Side-chain swaps in a minibinder against a Streptomycetaceae ADP-ribosylation/crystallin J1 protein

The starting design was a 73-residue minibinder that lay with its four strands and nearby loops against a Streptomycetaceae ADP-ribosylation/crystallin J1 protein, of which the target sequence may be one domain. All structures and binding outcomes described here were computed, and none came from an experiment.

Target: MNPIVRIVEGRVLLPTGAWEVLPDVHRDIRGHDFYPPFPDLAGIPALGSTASVPPPARTLHIHYSIPAEQFDWYVAELDPATGQAFGWLRAGGPYGEWGDFILGELEAFVRTADGRHRGQPEAPQLIQRDTSFKAAPAALCLPAPTI

Starting design: MGKLEEILRNPNKIYQISYDGYLYVIFKRDGKYRVLTFDLDDPDYDYTLYVLDEDELLEFVKENIKRVWEESR

A model of the two together, with the target as the first chain:
Amino acid sequence: MNPIVRIVEGRVLLPTGAWEVLPDVHRDIRGHDFYPPFPDLAGIPALGSTASVPPPARTLHIHYSIPAEQFDWYVAELDPATGQAFGWLRAGGPYGEWGDFILGELEAFVRTADGRHRGQPEAPQLIQRDTSFKAAPAALCLPAPTI
Amino acid sequence: MGKLEEILRNPNKIYQISYDGYLYVIFKRDGKYRVLTFDLDDPDYDYTLYVLDEDELLEFVKENIKRVWEESR
């Protein structure tokens, strides 16, 4: 039984505010729930609500990554109507930026390894939720970036 | 009920308090209070981190965040 499904009456409340079932399409391969428990989702500020906060002082609530890669998404704000998030992200390099992304697109992301090991089975690369991540100010949890 | 009492009772939350040109971010982690201070007029985002026990937090609030201290009296 999926623990997140039990906590949310068998489903996760979407950031859109609708009671829709996100498929969590890779749950079995990922080995953990892509979305955190509902109380954690419900505590994430709305889009635009941290605009006046110095970026290093913004609370980051969720960390997604492709392990051993420089692909990271940290969620600061969430729009329940669209599933759109605002936070800090980097995509394949040491430098990140504040920007928008959609949690459902991260959930569905699949990248096949580049084929360097021809003739061998290759595990797909999936975006993982950092299940040990605790909400913290960006200054204390973002990787050591060049600003 | 004052903000200081709230912080002491619910230290797992992260608090943001603006006072006298500074933003203070306060939360408890690993048995100690973390206080980040940001000068709101500083565009470089420099900050100072304090790691405080409860008595040190009370003194920090008394010296630096007087509105919150006065609410707790």
């Amino acid at each position: 039984m999926n623990p997140i499904v039990r906590i949310v009456e068998g489903r996760v409340l979407l950031p859109t505010g609708a009671w829709e079932v996100l498929p969590d399409v890779h749950r079995d391969i990922r080995g953990h729930d892509f979305y955190p428990p509902f109380p954690d989702l419900a505590g994430i500020p709305a889009l635009g609500s941290t605009a006046s906060v110095p970026p290093p002082a913004r609370t980051l609530h969720i960390h997604y990554s492709i392990p051993a890669e420089q692909f990271d998404w940290y969620v600061a704000e969430l729009d329940p109507a669209t599933g759109q998030a605002f936070g800090w992200l980097r995509a394949g390099g040491p430098y990140g930026e504040w920007g928008d992304f959609i949690l459902g697109e991260l959930e569905a992301f699949v990248r096949t390894a580049d084929g360097r090991h021809r003739g061998q089975p290759e595990a797909p690369q999936l975006i993982q939720r950092d299940t040990s991540f605790k909400a913290a100010p960006a200054a204390l949890c973002l990787p050591a970036p060049t600003i | 009920m004052g903000k200081l009492e709230e912080i002491l009772r619910n230290p797992n939350k992260i608090y943001q308090i603006s006072y006298d040109g500074y933003l203070y971010v306060i939360f408890k982690r690993d048995g100690k209070y973390r206080v980040l201070t940001f000068d709101l007029d500083d565009p470089d985002y420099d900050y100072t981190l304090y790691v405080l026990d409860e008595d040190e937090l009370l003194e920090f609030v008394k010296e630096n965040i007087k509105r919150v201290w006065e609410e707790s009296r």

The binder covered two proline-rich stretches of the target, each running from a loop into a helix. Binder L23, F38, L40 and Y45 packed on target P54 to A57, and binder Q16 hydrogen-bonded to the backbone of A57. Binder I14, F27, R29, L36 and Y47 met target K134 to L140, where R29 hydrogen-bonded to the backbone of A135. Each round was compared with the parent, the best design up to that point.

Round 1 made the swap Q16→V in the binder's first strand, replacing the glutamine that bonded to the backbone of target A57. Predicted binding was far weaker, and the variant could not be placed reliably on the target. Valine is short and has no polar side-chain group, so loss of the hydrogen bond was a likely cause.

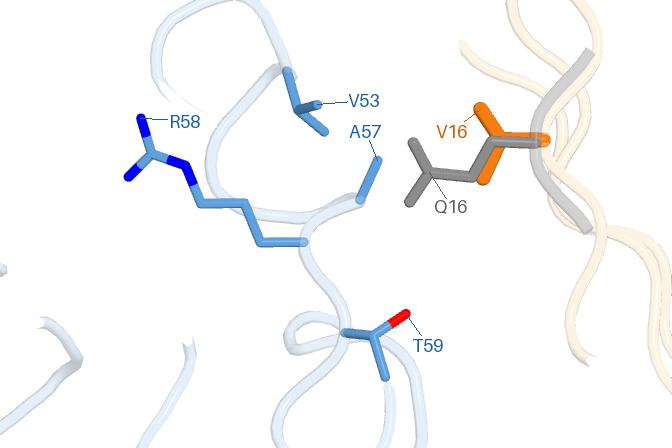
Q16→V near target V53, A57, R58 and T59, with the old side chain in gray, the new one in orange and target residues in blue. These views use one predicted model apiece and draw its polar contacts as dashes; the description keeps to bonds found in a majority of the models.

Round 2 tried L49→F in the fourth strand, where the leucine only grazed target L140. Predicted binding was essentially unchanged, and the parent was retained. The phenylalanine did pack against L140, which suggested that this edge had room for a ring but gained little from it.

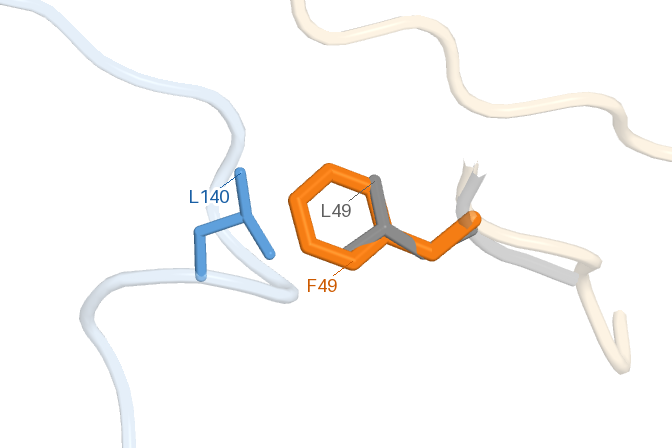
L49→F beside target L140.

In round 3, L23→Q replaced a second-strand leucine that rested on target P54. The variant was predicted to bind about as well as the parent and was not adopted. Glutamine still packed on P54, while binder Q16 gained a hydrogen bond to target T59 and binder V25 met target A57 and P137. The methylene groups of glutamine may have stood in for leucine against the proline.

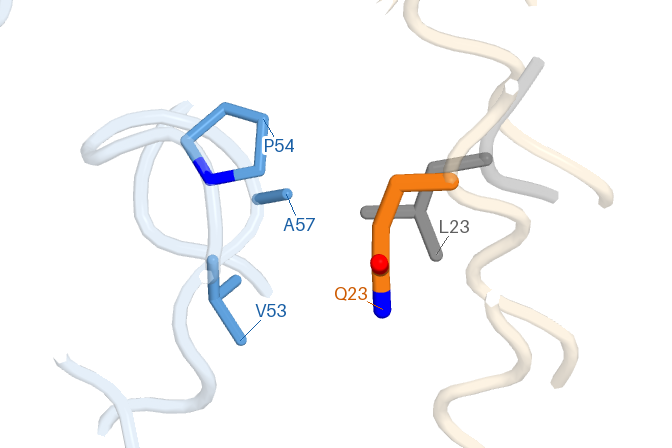
L23→Q with target V53, P54 and A57.

Round 4 combined F27→W/Y47→I. Binder F27, in the second strand, had packed on target P137 and L140, and Y47, in the fourth, on target A139. The pair greatly weakened predicted binding and left no dependable model of the complex. Tryptophan may have been too bulky, or isoleucine too short to replace the tyrosine, but the effects could not be separated.

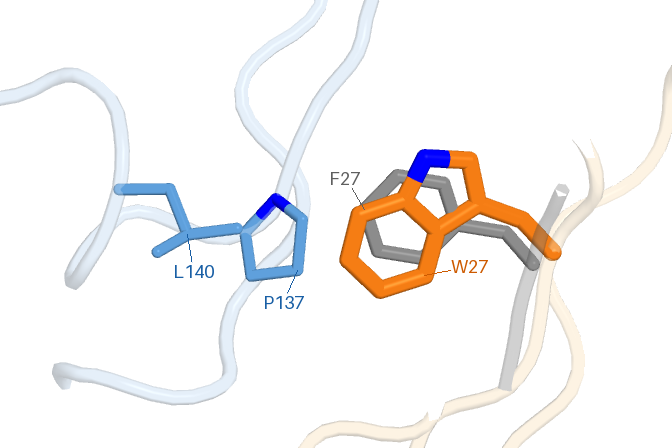
F27→W beside target P137 and L140.

Round 5 introduced I14→K/L23→N, changing a loop isoleucine that lay on target A135 and A136 and the leucine on target P54. Predicted binding fell sharply, with no well-defined placement of the binder. Both swaps put polar groups against nonpolar surface. The earlier tolerance of glutamine at 23 cast some suspicion on the lysine, although the shorter asparagine could also have been responsible.

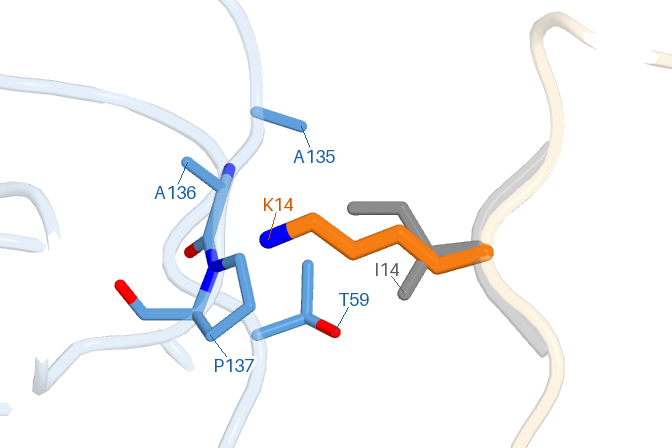
I14→K, overlaid on the parent's pose, with target T59, A135, A136 and P137.

Round 6 paired Q16→F/L23→V, at the residues that bonded to target A57 and packed on target P54, respectively. The result was weaker predicted binding. F16 packed on target V53, P54 and A57, whereas V23 only brushed P54 and A57. Binder V25 gained contact with target A57 and P137, and binder F38 with P54, but binder Y45 lost target P55. The added packing apparently did not make up for the missing hydrogen bond, the smaller residue at 23, or both.

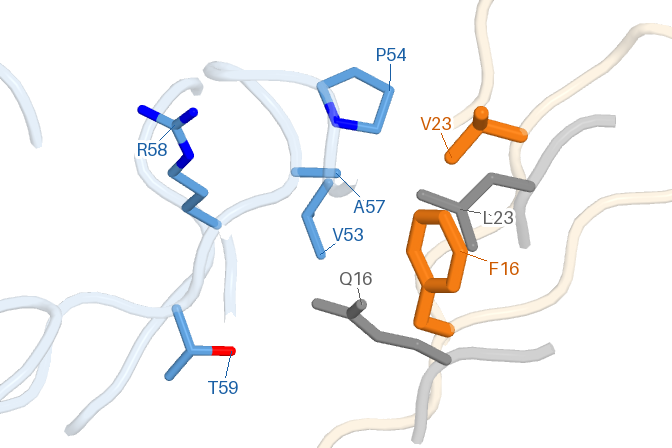
Q16→F/L23→V with target V53, P54, A57, R58 and T59.

Round 7 tested Q16→V/F27→Y, again replacing the glutamine bonded to target A57, along with the phenylalanine on target P137 and L140. Predicted binding was much weaker, and the binder's position was uncertain. Since Q16→V had done the same alone, this round said little about tyrosine at 27.

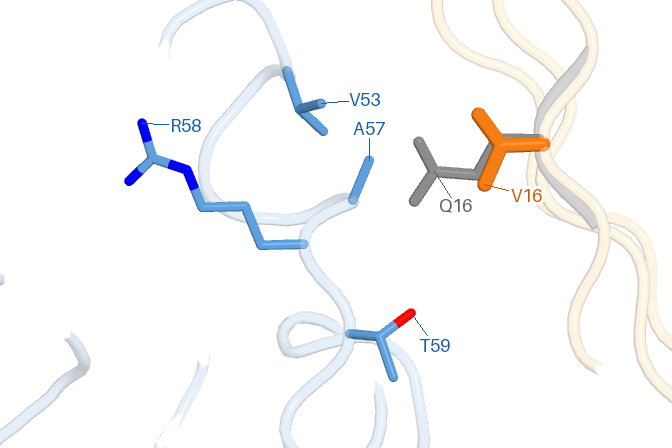
Q16→V, superimposed on the parent's pose, near target V53, A57, R58 and T59.

Round 8 made R29→D/L40→F. Binder R29, in the second strand, had packed on target K134 and bonded to the backbone of A135, while the loop residue L40 touched target P54. A large drop in predicted binding followed, and no credible arrangement emerged. Aspartate lacks arginine's reach and cannot donate a hydrogen bond to a backbone carbonyl, which offered one explanation. Crowding by the new ring at 40 was another.

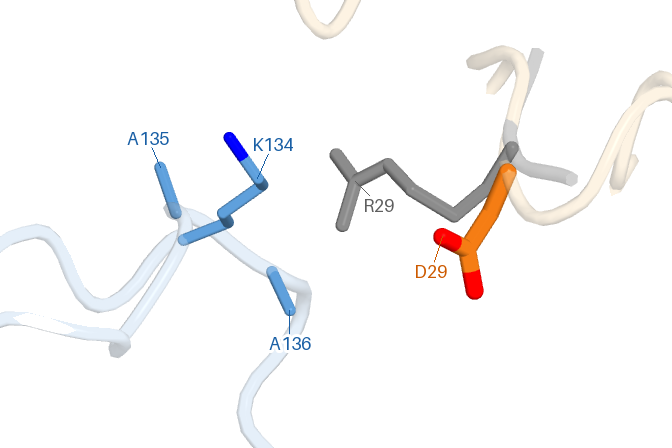
R29→D beside target K134, A135 and A136.

Round 9 applied L23→F to the leucine on target P54. Predicted binding was stronger, and this variant became the parent. The ring spread across target V53, P54 and A57, while binder V25 picked up target A57 and P137 and binder L40 lost P54. Aromatic rings pack well against proline, and the broader coverage probably explained the gain. The V25 contacts were a less likely cause, having appeared in rounds 3 and 6 without an improvement.

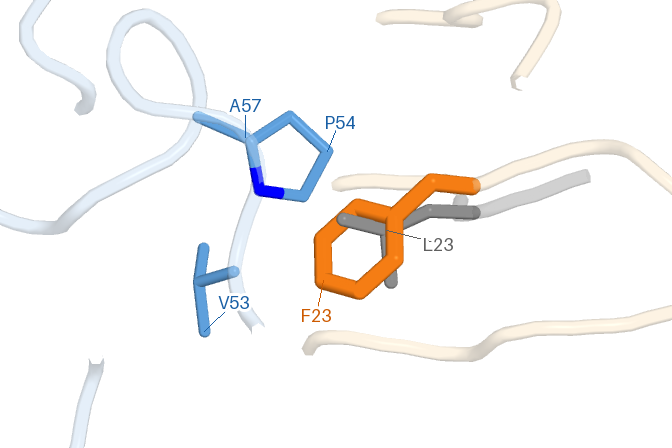
L23→F with target V53, P54 and A57.

Round 10 changed the third strand with R34→I/F38→V. The arginine had no persistent contact with the target, and the phenylalanine packed on target P56 and A57. Together the swaps strengthened predicted binding, and both were carried forward. I34 lightly touched target L140, and V38 packed on target P54. Binder L36 gained target A57 and A139, and binder L40 regained P54. A smaller residue at 38 may have let the sheet settle closer, and both new residues suit strands, but neither swap was tested alone.

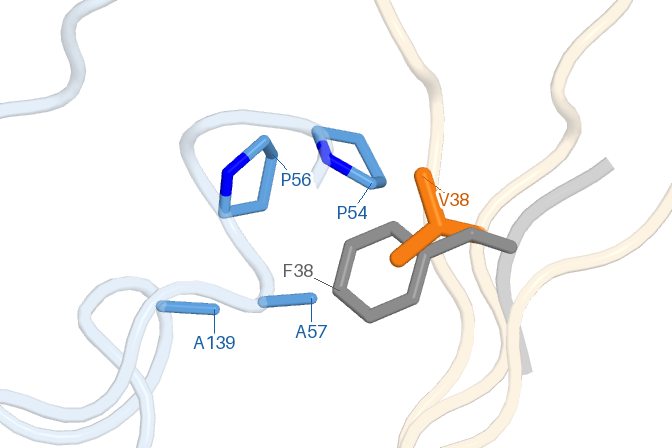
F38→V among target P54, P56, A57 and A139.

Round 11 tried F23→L/R29→M, replacing the ring on target V53, P54 and A57 and the arginine bonded to target A135. Predicted binding was far weaker, with no trustworthy model of the complex. Leucine at 23 had supported a defined interface in the starting design, which pointed toward methionine's inability to keep the hydrogen bond. Loss of the ring could also have contributed.

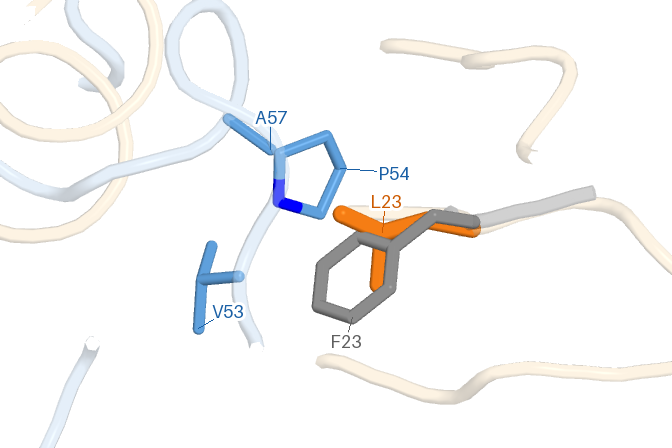
F23→L, laid onto the parent's pose, with target V53, P54 and A57.

In round 12, Y45→H altered a binder loop tyrosine that lay along target P54, P55 and P56. This weakened predicted binding. Histidine touched the same prolines, so the contacts did not explain the decline. Its smaller, more polar ring may simply have covered them less well.

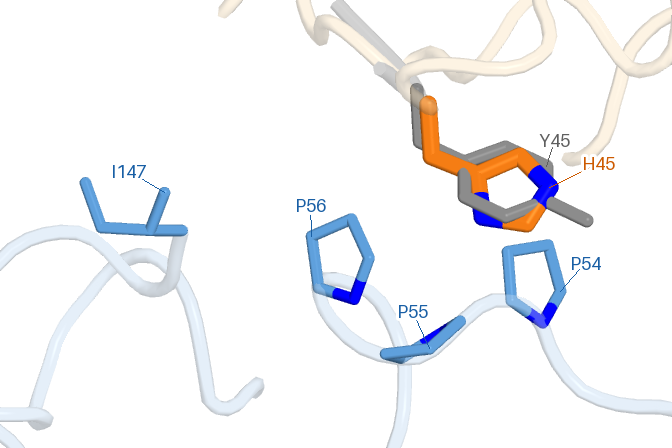
Y45→H with target P54, P55, P56 and I147.

Round 13 made L36→F in the third strand, where the leucine bridged target A57, P137 and A139. Predicted binding became much weaker. The ring kept those contacts and added target P56 and L140, but binder Q16 traded its bond to the A57 backbone for one to target T59. Binder V25 also lost target A57, and binder Y47 lost P56. The extra bulk in the middle of the interface seemed to have pushed its neighbors out of place.

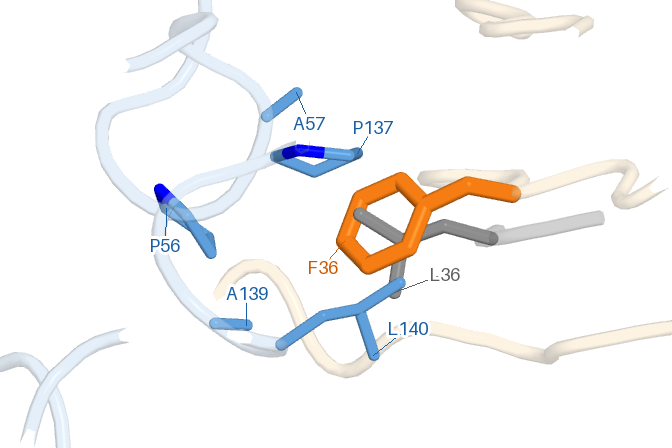
L36→F among target P56, A57, P137, A139 and L140.

Round 14 combined F27→L/L49→I. In the parent, F27 packed on target P137 and L140, and L49 on L140. The variant showed stronger predicted binding and became the new parent. Both new residues kept the partners of the old ones, so the contacts gave no clear reason. A closer aliphatic fit around L140 or isoleucine's preference for strands might have helped, and the credit belonged to the pair.

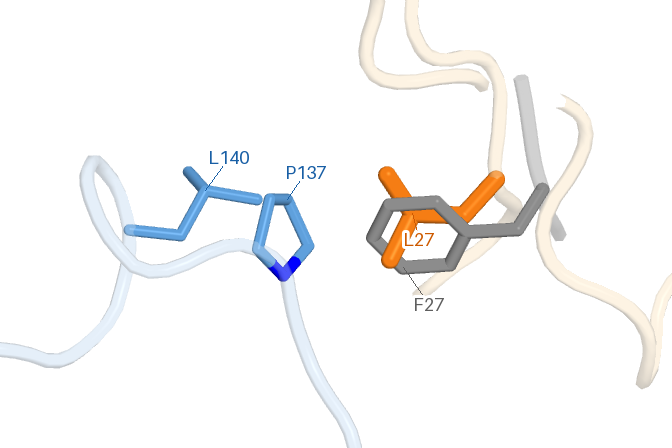
F27→L beside target P137 and L140.

Round 15 tested D44→E at a binder loop aspartate that just reached target I147. Predicted binding held about level, and the parent stayed. Glutamate made no lasting contact with the target, suggesting that this peripheral touch mattered little.

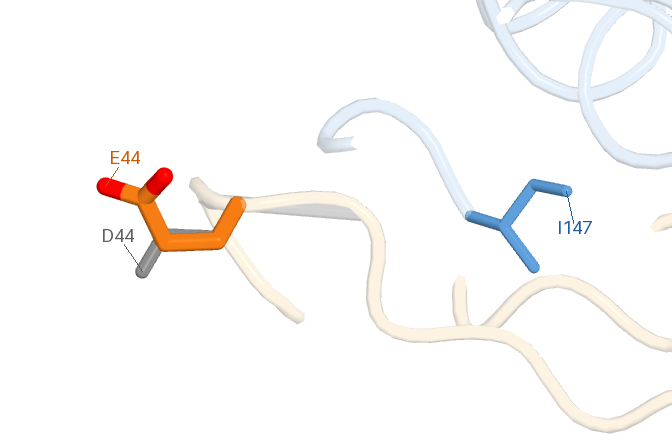
D44→E near target I147.

Round 16 introduced L27→K at the leucine packed on target P137 and L140. Predicted binding was far weaker, and the swap was discarded. Lysine gave up that packing and hydrogen-bonded to the backbone of target A135, while binder R29 lost its own bond there. The charged side chain probably cost a hydrophobic contact while merely displacing an existing polar one.

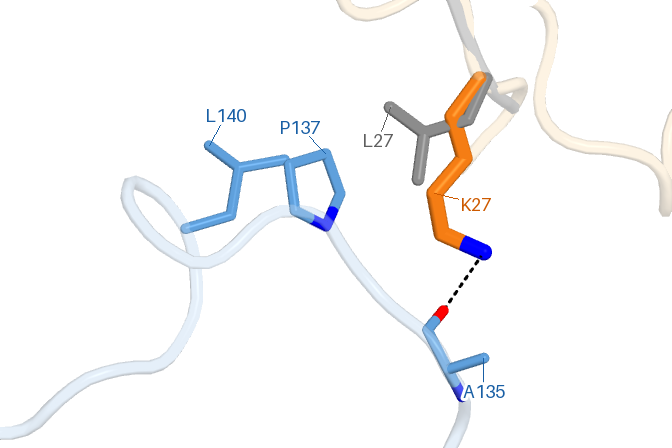
L27→K with target A135, P137 and L140.

The best design was the parent from round 14, carrying L23→F/F27→L/R34→I/F38→V/L49→I. Its predicted binding was far stronger than that of the starting design, and its interface was modelled with confidence.

Final design: MGKLEEILRNPNKIYQISYDGYFYVILKRDGKYIVLTVDLDDPDYDYTIYVLDEDELLEFVKENIKRVWEESR

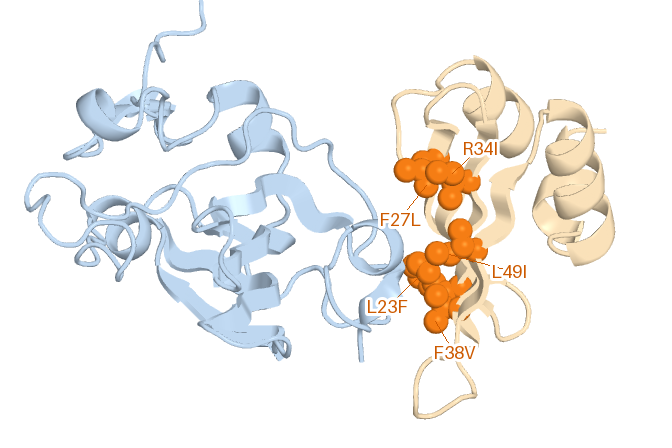
The whole final complex, with the target in pale blue, the binder in pale orange and side chains that differ from the start as orange spheres.

For this target, the predictions favored close nonpolar packing anchored by hydrogen bonds to the backbone. Over target V53 to A57, they favored aromatic rings at binder F23 and Y45, supported by V38 and L40. Over target A135 to L140, the preferred surface was largely aliphatic, comprising binder I14, L27, I34 and I49 alongside Y47, with V25 and L36 bridging the two stretches. The swaps at 27, 34, 38 and 49 had helped only as tested, in pairs. Long polar side chains were best kept at binder Q16 and R29, reaching target A57 and A135, though R29 was never changed alone. The predictions argued against removing those anchors, placing lysine at 27, shrinking the ring at 45 to histidine or enlarging L36 to phenylalanine, even though that ring touched more of the target.